Scientist: A glutamate in a loop stands out at this site, with both its side chain and its backbone engaged by the antibody. It belongs to a bacterial helix-turn-helix transcriptional regulator.

Target: MNIKSKFGDRVRDLRKKQGLSQEKLAEKCKLHRTYIGIIERGEKNVCLENIEILAIALEVEIKDLF

Starting antibody Fv: VH: EVQLQQSGADLVKPGASVKLSCTASGFTFTKGAMHWVKQRPEQGLEWIGRIRPNDRDTKYDPKFQGKATITTDTSSNTAYLQLSSLTSEDTAVYYCASGDFNGILFLQYWGQGTSVTVSS VL: DIQMTQSPASLSASVGETVTITCRASGNLALFQAWYQQKQGKSPQLLVYSINNLADGVPSRFSGSGSGTQYSLKINSLQPEDFGSYYCQHIYQLIYTFGGGTKLEIK

Folding the sequences together gives this model.
Amino acid sequence: MNIKSKFGDRVRDLRKKQGLSQEKLAEKCKLHRTYIGIIERGEKNVCLENIEILAIALEVEIKDLF
Amino acid sequence: EVQLQQSGADLVKPGASVKLSCTASGFTFTKGAMHWVKQRPEQGLEWIGRIRPNDRDTKYDPKFQGKATITTDTSSNTAYLQLSSLTSEDTAVYYCASGDFNGILFLQYWGQGTSVTVSS
Amino acid sequence: DIQMTQSPASLSASVGETVTITCRASGNLALFQAWYQQKQGKSPQLLVYSINNLADGVPSRFSGSGSGTQYSLKINSLQPEDFGSYYCQHIYQLIYTFGGGTKLEIK
Repeated sequence: MNIKSKFGDRVRDLRKKQGLSQEKLAEKCKLHRTYIGIIERGEKNVCLENIEILAIALEVEIKDLF
Repeated sequence: EVQLQQSGADLVKPGASVKLSCTASGFTFTKGAMHWVKQRPEQGLEWIGRIRPNDRDTKYDPKFQGKATITTDTSSNTAYLQLSSLTSEDTAVYYCASGDFNGILFLQYWGQGTSVTVSS
Repeated sequence: DIQMTQSPASLSASVGETVTITCRASGNLALFQAWYQQKQGKSPQLLVYSINNLADGVPSRFSGSGSGTQYSLKINSLQPEDFGSYYCQHIYQLIYTFGGGTKLEIK
């Protein structure tokens, strides 16, 4: 499993644990819902700034996304 | 309607401990985080920390490490703040607060505050 | 650690005036910055979140702005109910930090 798929799975797992839809997570991050979907499917090489935004929005440390 | 109801005022002696409570209603307690905020008389707001009830994960401001302990009882939808080794610096109003689970990370809902007075 | 410097510490203004309160951070905050209002003897209330989004029920005379290291709360056409204390807040590495506050008093 490559790094994009591992990251995508972690984002999905943490989002679901908090009861957030992809749409609600996108709102917390000021990102488009489609972008969250692409990330979770392991189809996006996410930039460091968006990784930091996702960590804060999911209330975890950056390391917990890997 | 979301409500955060806090325990009543406490007068305590230096060196003792106190445990404050905050009971939530009007939303699903296990889907959010409960935060605690300190405000000394005529002073600003200080974030103490928060707990996520679903996994009991905690995060504290470093200056409250060792002073504050945040816990929950999910069966009663209650969060607790325990303050140990009380000094006059701990005299303050303590608020519980929670974010909106629809997308707001920041502190949307606030309890009424609990006054703690530490005196000999 | 990111430190917040809120200015001014106090401000006197008349009903109908426009005022601006500023927070400066020691580093970039991205979008995780907010403003709260606290009236005397009451709990704080969220006014603005994620830089420029108004919380539910907040009048449109309030607006937030900023990027990088500087953030502002603007209050157009002050009303009597707007007097009180204002606090900025940010989230950095999961730590919430409040600014020192601004007391807005009637002139």

Colleague: That is E59. Every structure here is a model, and every verdict on binding is computed, not measured. H: and L: mark the antibody's heavy and light chains, each numbered sequentially; unprefixed residues are the target's. Initially, H:R50 pairs with E59, H:R52 hydrogen-bonds to its backbone, and H:K59 pairs with E61. Hydrophobic side chains cover I53 and I56 on a helix.

Scientist: What does H:K31D/L:I91Y do?

Colleague: The predicted effect is neutral, so the starting design remains the incumbent. In CDR-H1, H:D31 grazes K24 where the lysine grazed Q18, and in CDR-L3 the tyrosine takes over contact with I56. The pose shifts, and H:R52 trades its backbone bond for a salt bridge with E59. Gains and losses may cancel.

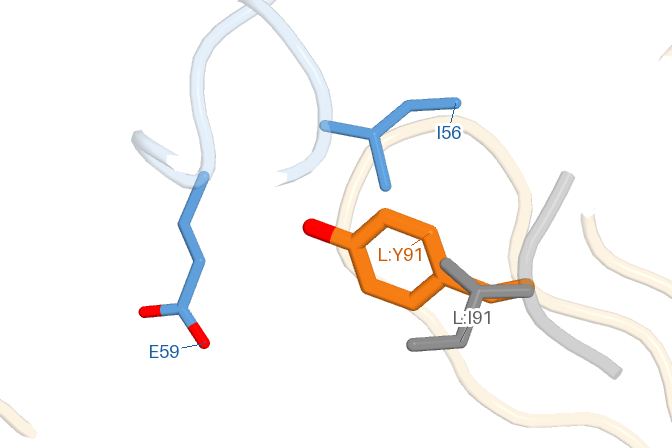
L:I91Y near I56 and E59, with the old side chain gray, the new one orange and target residues blue. Throughout, dashed lines are the polar contacts of just the one model drawn; a bond that most other predictions lack is treated as absent in the text.

Scientist: And H:R52L/H:K59S/H:L105F?

Colleague: It is predicted to impair binding severely, and is dropped. No reliable pose emerges, so the new contacts are unknown. Two CDR-H2 cations serving E59 and E61 disappear, while a ring replaces the CDR-H3 leucine fitted against K28, I56 and E59. Any of these could be responsible.

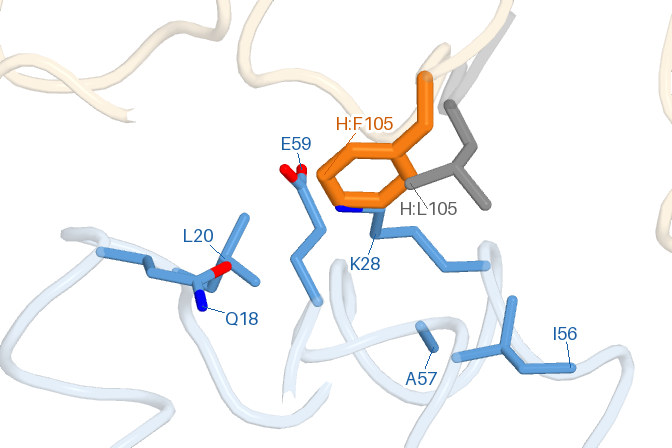
H:L105F laid onto the earlier pose, near K28, I56 and E59.

Scientist: What about H:G99H/H:F101L/L:Q93S?

Colleague: The predicted effect is positive, giving a new incumbent. In CDR-H3, H:H99 rests against E59 and hydrogen-bonds to it, where glycine made no steady contact. H:L101 bonds through its backbone to K28, whereas the phenylalanine only brushed L20. L:93 stays off the target. The new hydrogen bonds plausibly help, though no edit is isolated.

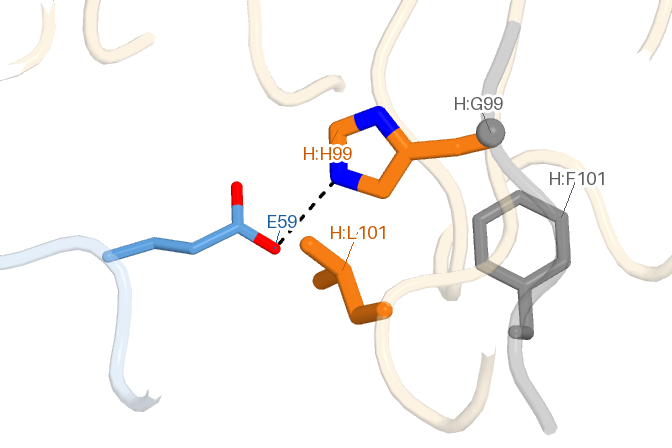
H:F101L and H:G99H near E59, with the old binder laid onto the new pose.

Scientist: Next is H:L101I/H:G103K.

Colleague: This pair is predicted to impair binding, so the incumbent stays. The isoleucine keeps the K28 bond and reaches Q18 and E59, while the lysine, like the glycine, only skims K28. H:H99 loses its bond to E59. Early branching or the loss of glycine's flexibility may distort CDR-H3.

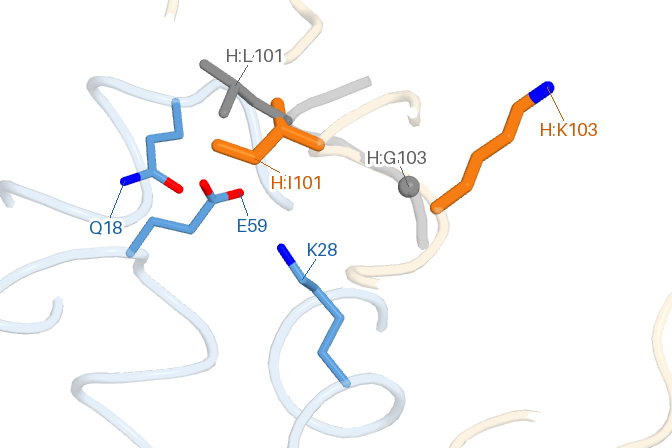
H:L101I and H:G103K near Q18, K28 and E59.

Scientist: How does H:N102T/L:A30L fare?

Colleague: It is predicted to improve binding and is carried forward. Threonine sits against L20 as asparagine did. In CDR-L1, alanine hardly reached I53, but leucine lies across E49, E52 and I53, and its neighbor L:L31 gains C29. Broader coverage of that helix is a plausible reason, though the threonine may contribute.

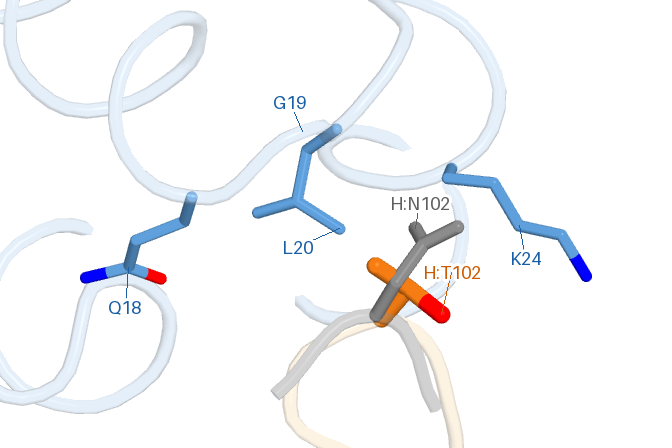
H:N102T near Q18, G19, L20 and K24.

Scientist: Then H:I104Q/H:L107I/L:L31F?

Colleague: Predicted binding is essentially unchanged, and the incumbent holds. Neither CDR-H3 position contacts the target steadily. Phenylalanine covers C29, K30 and I53 just as leucine did, while light-chain contacts with A57 and I56 slip, along with the hydrogen bond from L:N52 to K30.

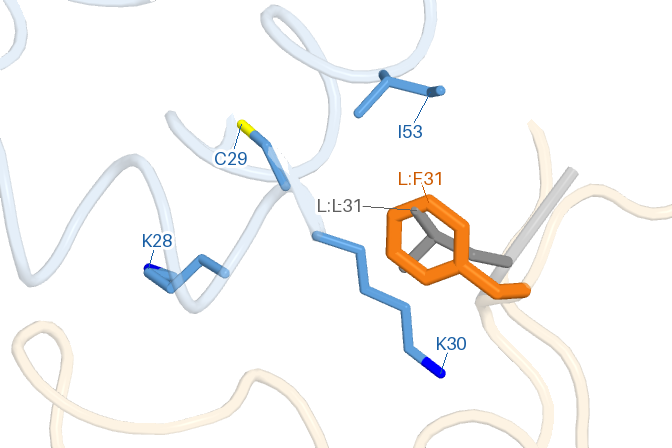
L:L31F near C29, K30 and I53.

Scientist: What happens with H:T102D/H:G103W?

Colleague: The predicted effect is strongly negative, so both are discarded. Aspartate exchanges the L20 contact for a salt bridge with K24, tryptophan scarcely meets K28, and H:H99 again releases E59. Both replacements of H:G103 coincide with that loss, suggesting the loop needs glycine, although each comes with another edit.

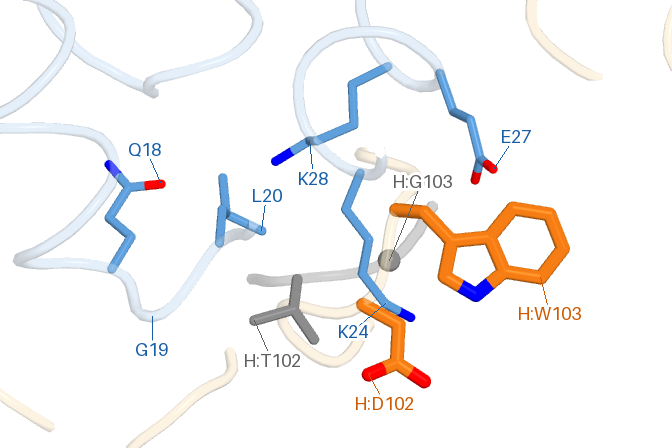
H:T102D and H:G103W near L20, K24 and K28.

Scientist: And H:A33V/H:I104Q/L:L31F?

Colleague: Here the predicted effect is positive, and this becomes the incumbent. In CDR-H1, valine just reaches E59, where alanine had no steady contact. H:Q104 stays off the target, and L:F31 covers the leucine's patch. The A57 and I56 contacts slip again, but L:N52 keeps K30. The difference from the earlier round with these two edits lies in adding H:V33 or retaining H:L107.

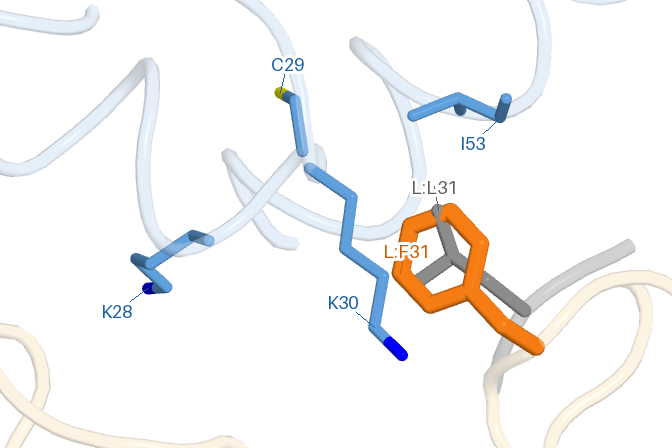
L:L31F beside K28, C29, K30 and I53.

Scientist: What of H:T58I/L:Q33L/L:I91V?

Colleague: The predicted effect is neutral, and none is kept. H:58, in CDR-H2, and L:33, in CDR-L1, make no steady contact either way, and valine grazes I56 as isoleucine did. L:Y92 gains a hydrogen bond to E52 while L:L94 loses E61, perhaps an even trade.

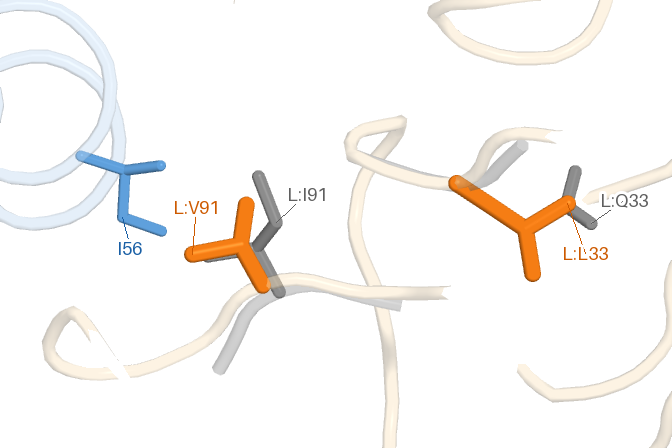
L:I91V and L:Q33L, shown with I56.

Scientist: Now H:K31Q/L:I51T/L:Y92S?

Colleague: These are predicted to improve binding and join the incumbent. Glutamine lightly touches Q18, where lysine now had no steady contact. L:51, in CDR-L2, stays off the target, and serine gives up the tyrosine's faint contact with E52. The contacts don't explain the gain.

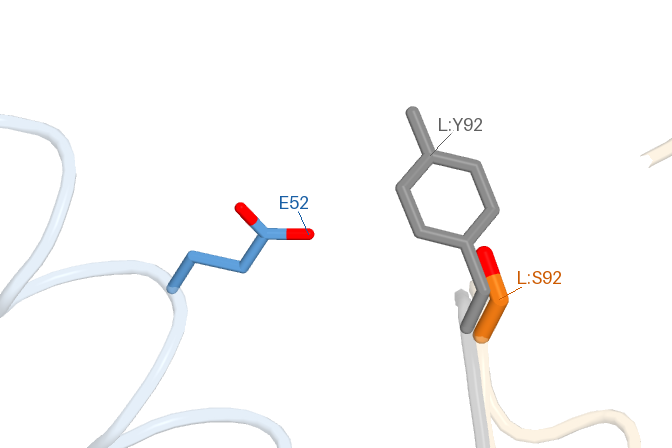
L:Y92S near E52.

Scientist: How about H:P53V/L:Y96R?

Colleague: Predicted binding holds level, so the incumbent stands. H:53, in CDR-H2, remains away from the target. In CDR-L3, arginine forms a salt bridge with E59, where tyrosine had no steady contact. H:R50 also engages E59, but H:H99 and H:L105 let go. The glutamate seems simply to swap partners.

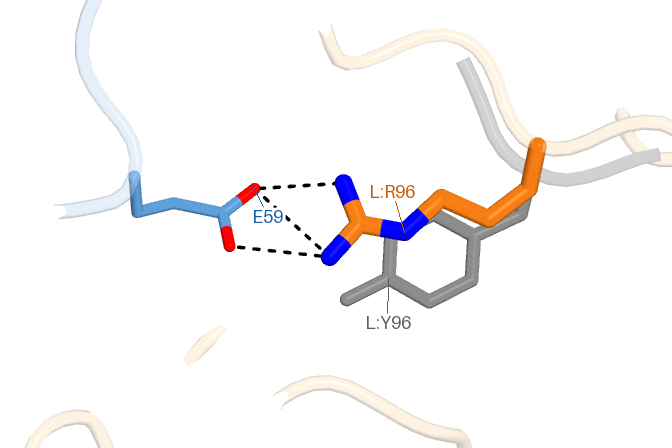
L:Y96R near E59.

Scientist: And L:N52D/L:A55K/L:Y96R?

Colleague: The predicted effect is again neutral, and nothing carries forward. In CDR-L2, aspartate turns the hydrogen bond with K30 into a salt bridge, while L:55 stays out of contact. L:R96 brings much the same exchange around E59. Exposed charge pairs must give up water to form, which may offset their attraction.

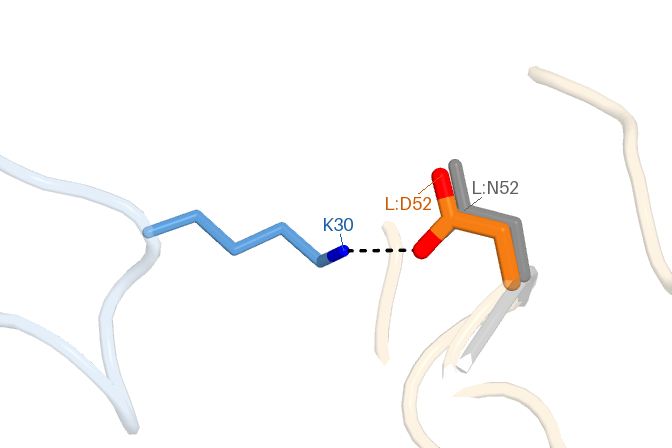
L:N52D near K30.

Scientist: What does H:V33R/L:F31Y/L:L94V give?

Colleague: A negative predicted effect, so it is set aside. Unlike valine, H:R33 pairs with E59 and bonds to Q18. Tyrosine trades close packing with C29 for a bond to its backbone, and the shorter L:V94 keeps V60 and E61 but loses E59. Meanwhile H:R52 and H:H99 lose their E59 bonds, and H:K59 loses E61. The arginine may crowd out established partners.

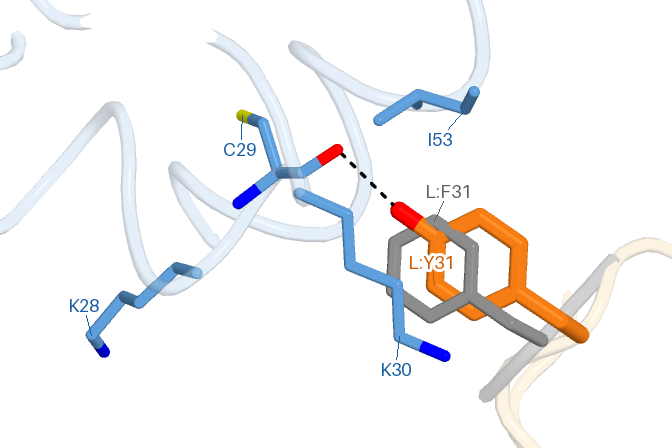
L:F31Y near C29, K30 and I53.

Scientist: Next, H:H99Y/L:N53S/L:I91H?

Colleague: It is predicted to impair binding, leaving the incumbent in place. Tyrosine still bonds to E59 and also lies against it. In CDR-L2, serine loses a slight touch on K30, while L:H91 grazes I56 like the isoleucine. The backbone bond from H:G103 to K28 goes, as does L:L94's contact with E61. The larger ring might displace CDR-H3, but the three edits cannot be separated.

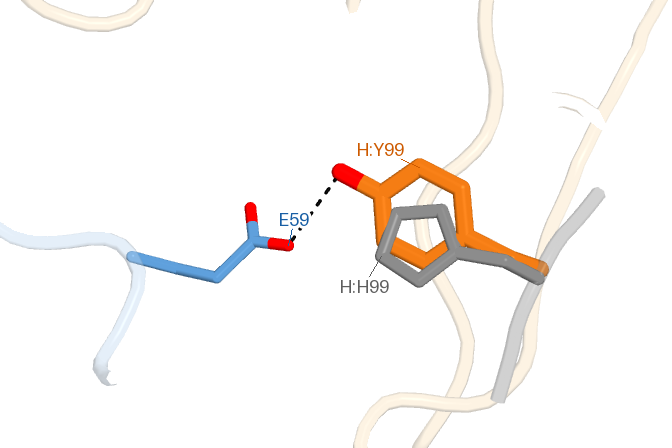
H:H99Y near E59.

Scientist: And H:L105R/L:L94N?

Colleague: The predicted effect is negative, and both leucines stay. Arginine retains I56 and E59, adding a backbone bond to the first and a salt bridge to the second, but loses K28. Asparagine replaces contact across E59, V60 and E61 with a bond to the V60 backbone. Polar bonds apparently fail to repay the lost hydrophobic coverage.

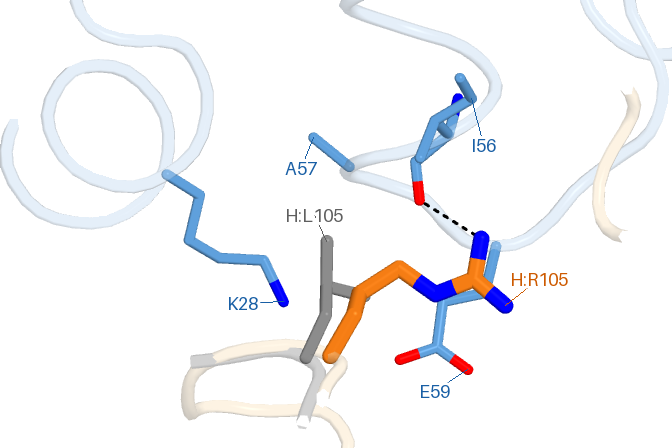
H:L105R near K28, I56, A57 and E59.

Scientist: Which design is best overall?

Colleague: The incumbent reached with H:K31Q/L:I51T/L:Y92S. It also carries H:A33V/H:G99H/H:F101L/H:N102T/H:I104Q and L:A30L/L:L31F/L:Q93S. It is predicted to bind far better than the start, and its modelled interface is confident.

Final sequences: VH: EVQLQQSGADLVKPGASVKLSCTASGFTFTQGVMHWVKQRPEQGLEWIGRIRPNDRDTKYDPKFQGKATITTDTSSNTAYLQLSSLTSEDTAVYYCASHDLTGQLFLQYWGQGTSVTVSS VL: DIQMTQSPASLSASVGETVTITCRASGNLLFFQAWYQQKQGKSPQLLVYSTNNLADGVPSRFSGSGSGTQYSLKINSLQPEDFGSYYCQHISSLIYTFGGGTKLEIK

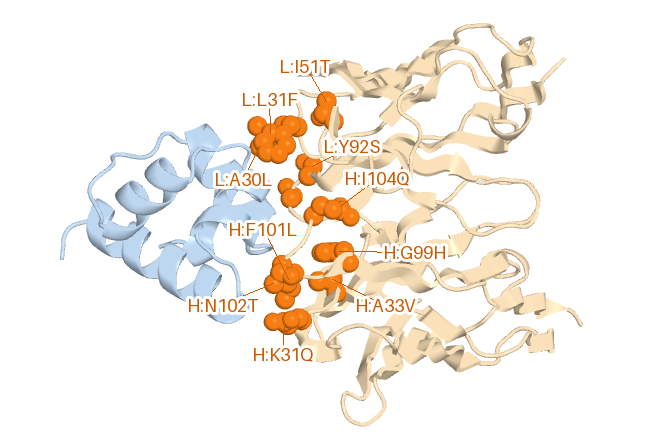
The whole final complex, with the target pale blue, the binder pale orange and side chains that differ from the start as orange spheres.

Scientist: So what does this target want?

Colleague: The predictions favor hydrogen bonds to E59 from H:H99 and H:R52, with the cation H:K59 opposite E61. They favor hydrophobic side chains at L:30, L:31 and L:32 over the I53 and I56 helix, and leucines at H:105 and L:94 flanking E59. CDR-H3 does best with H:T102 against L20, and H:L101 and H:G103 offering their backbones to K28, while L:S50 and L:N52 supply hydrogen bonds to K30.

With most edits tested only in groups, the cautions are tentative: avoid bulk at H:103, polar replacements for the flanking leucines, and stripping the CDR-H2 cations. Further arginines around E59 form salt bridges, but no design adding one is predicted to bind better.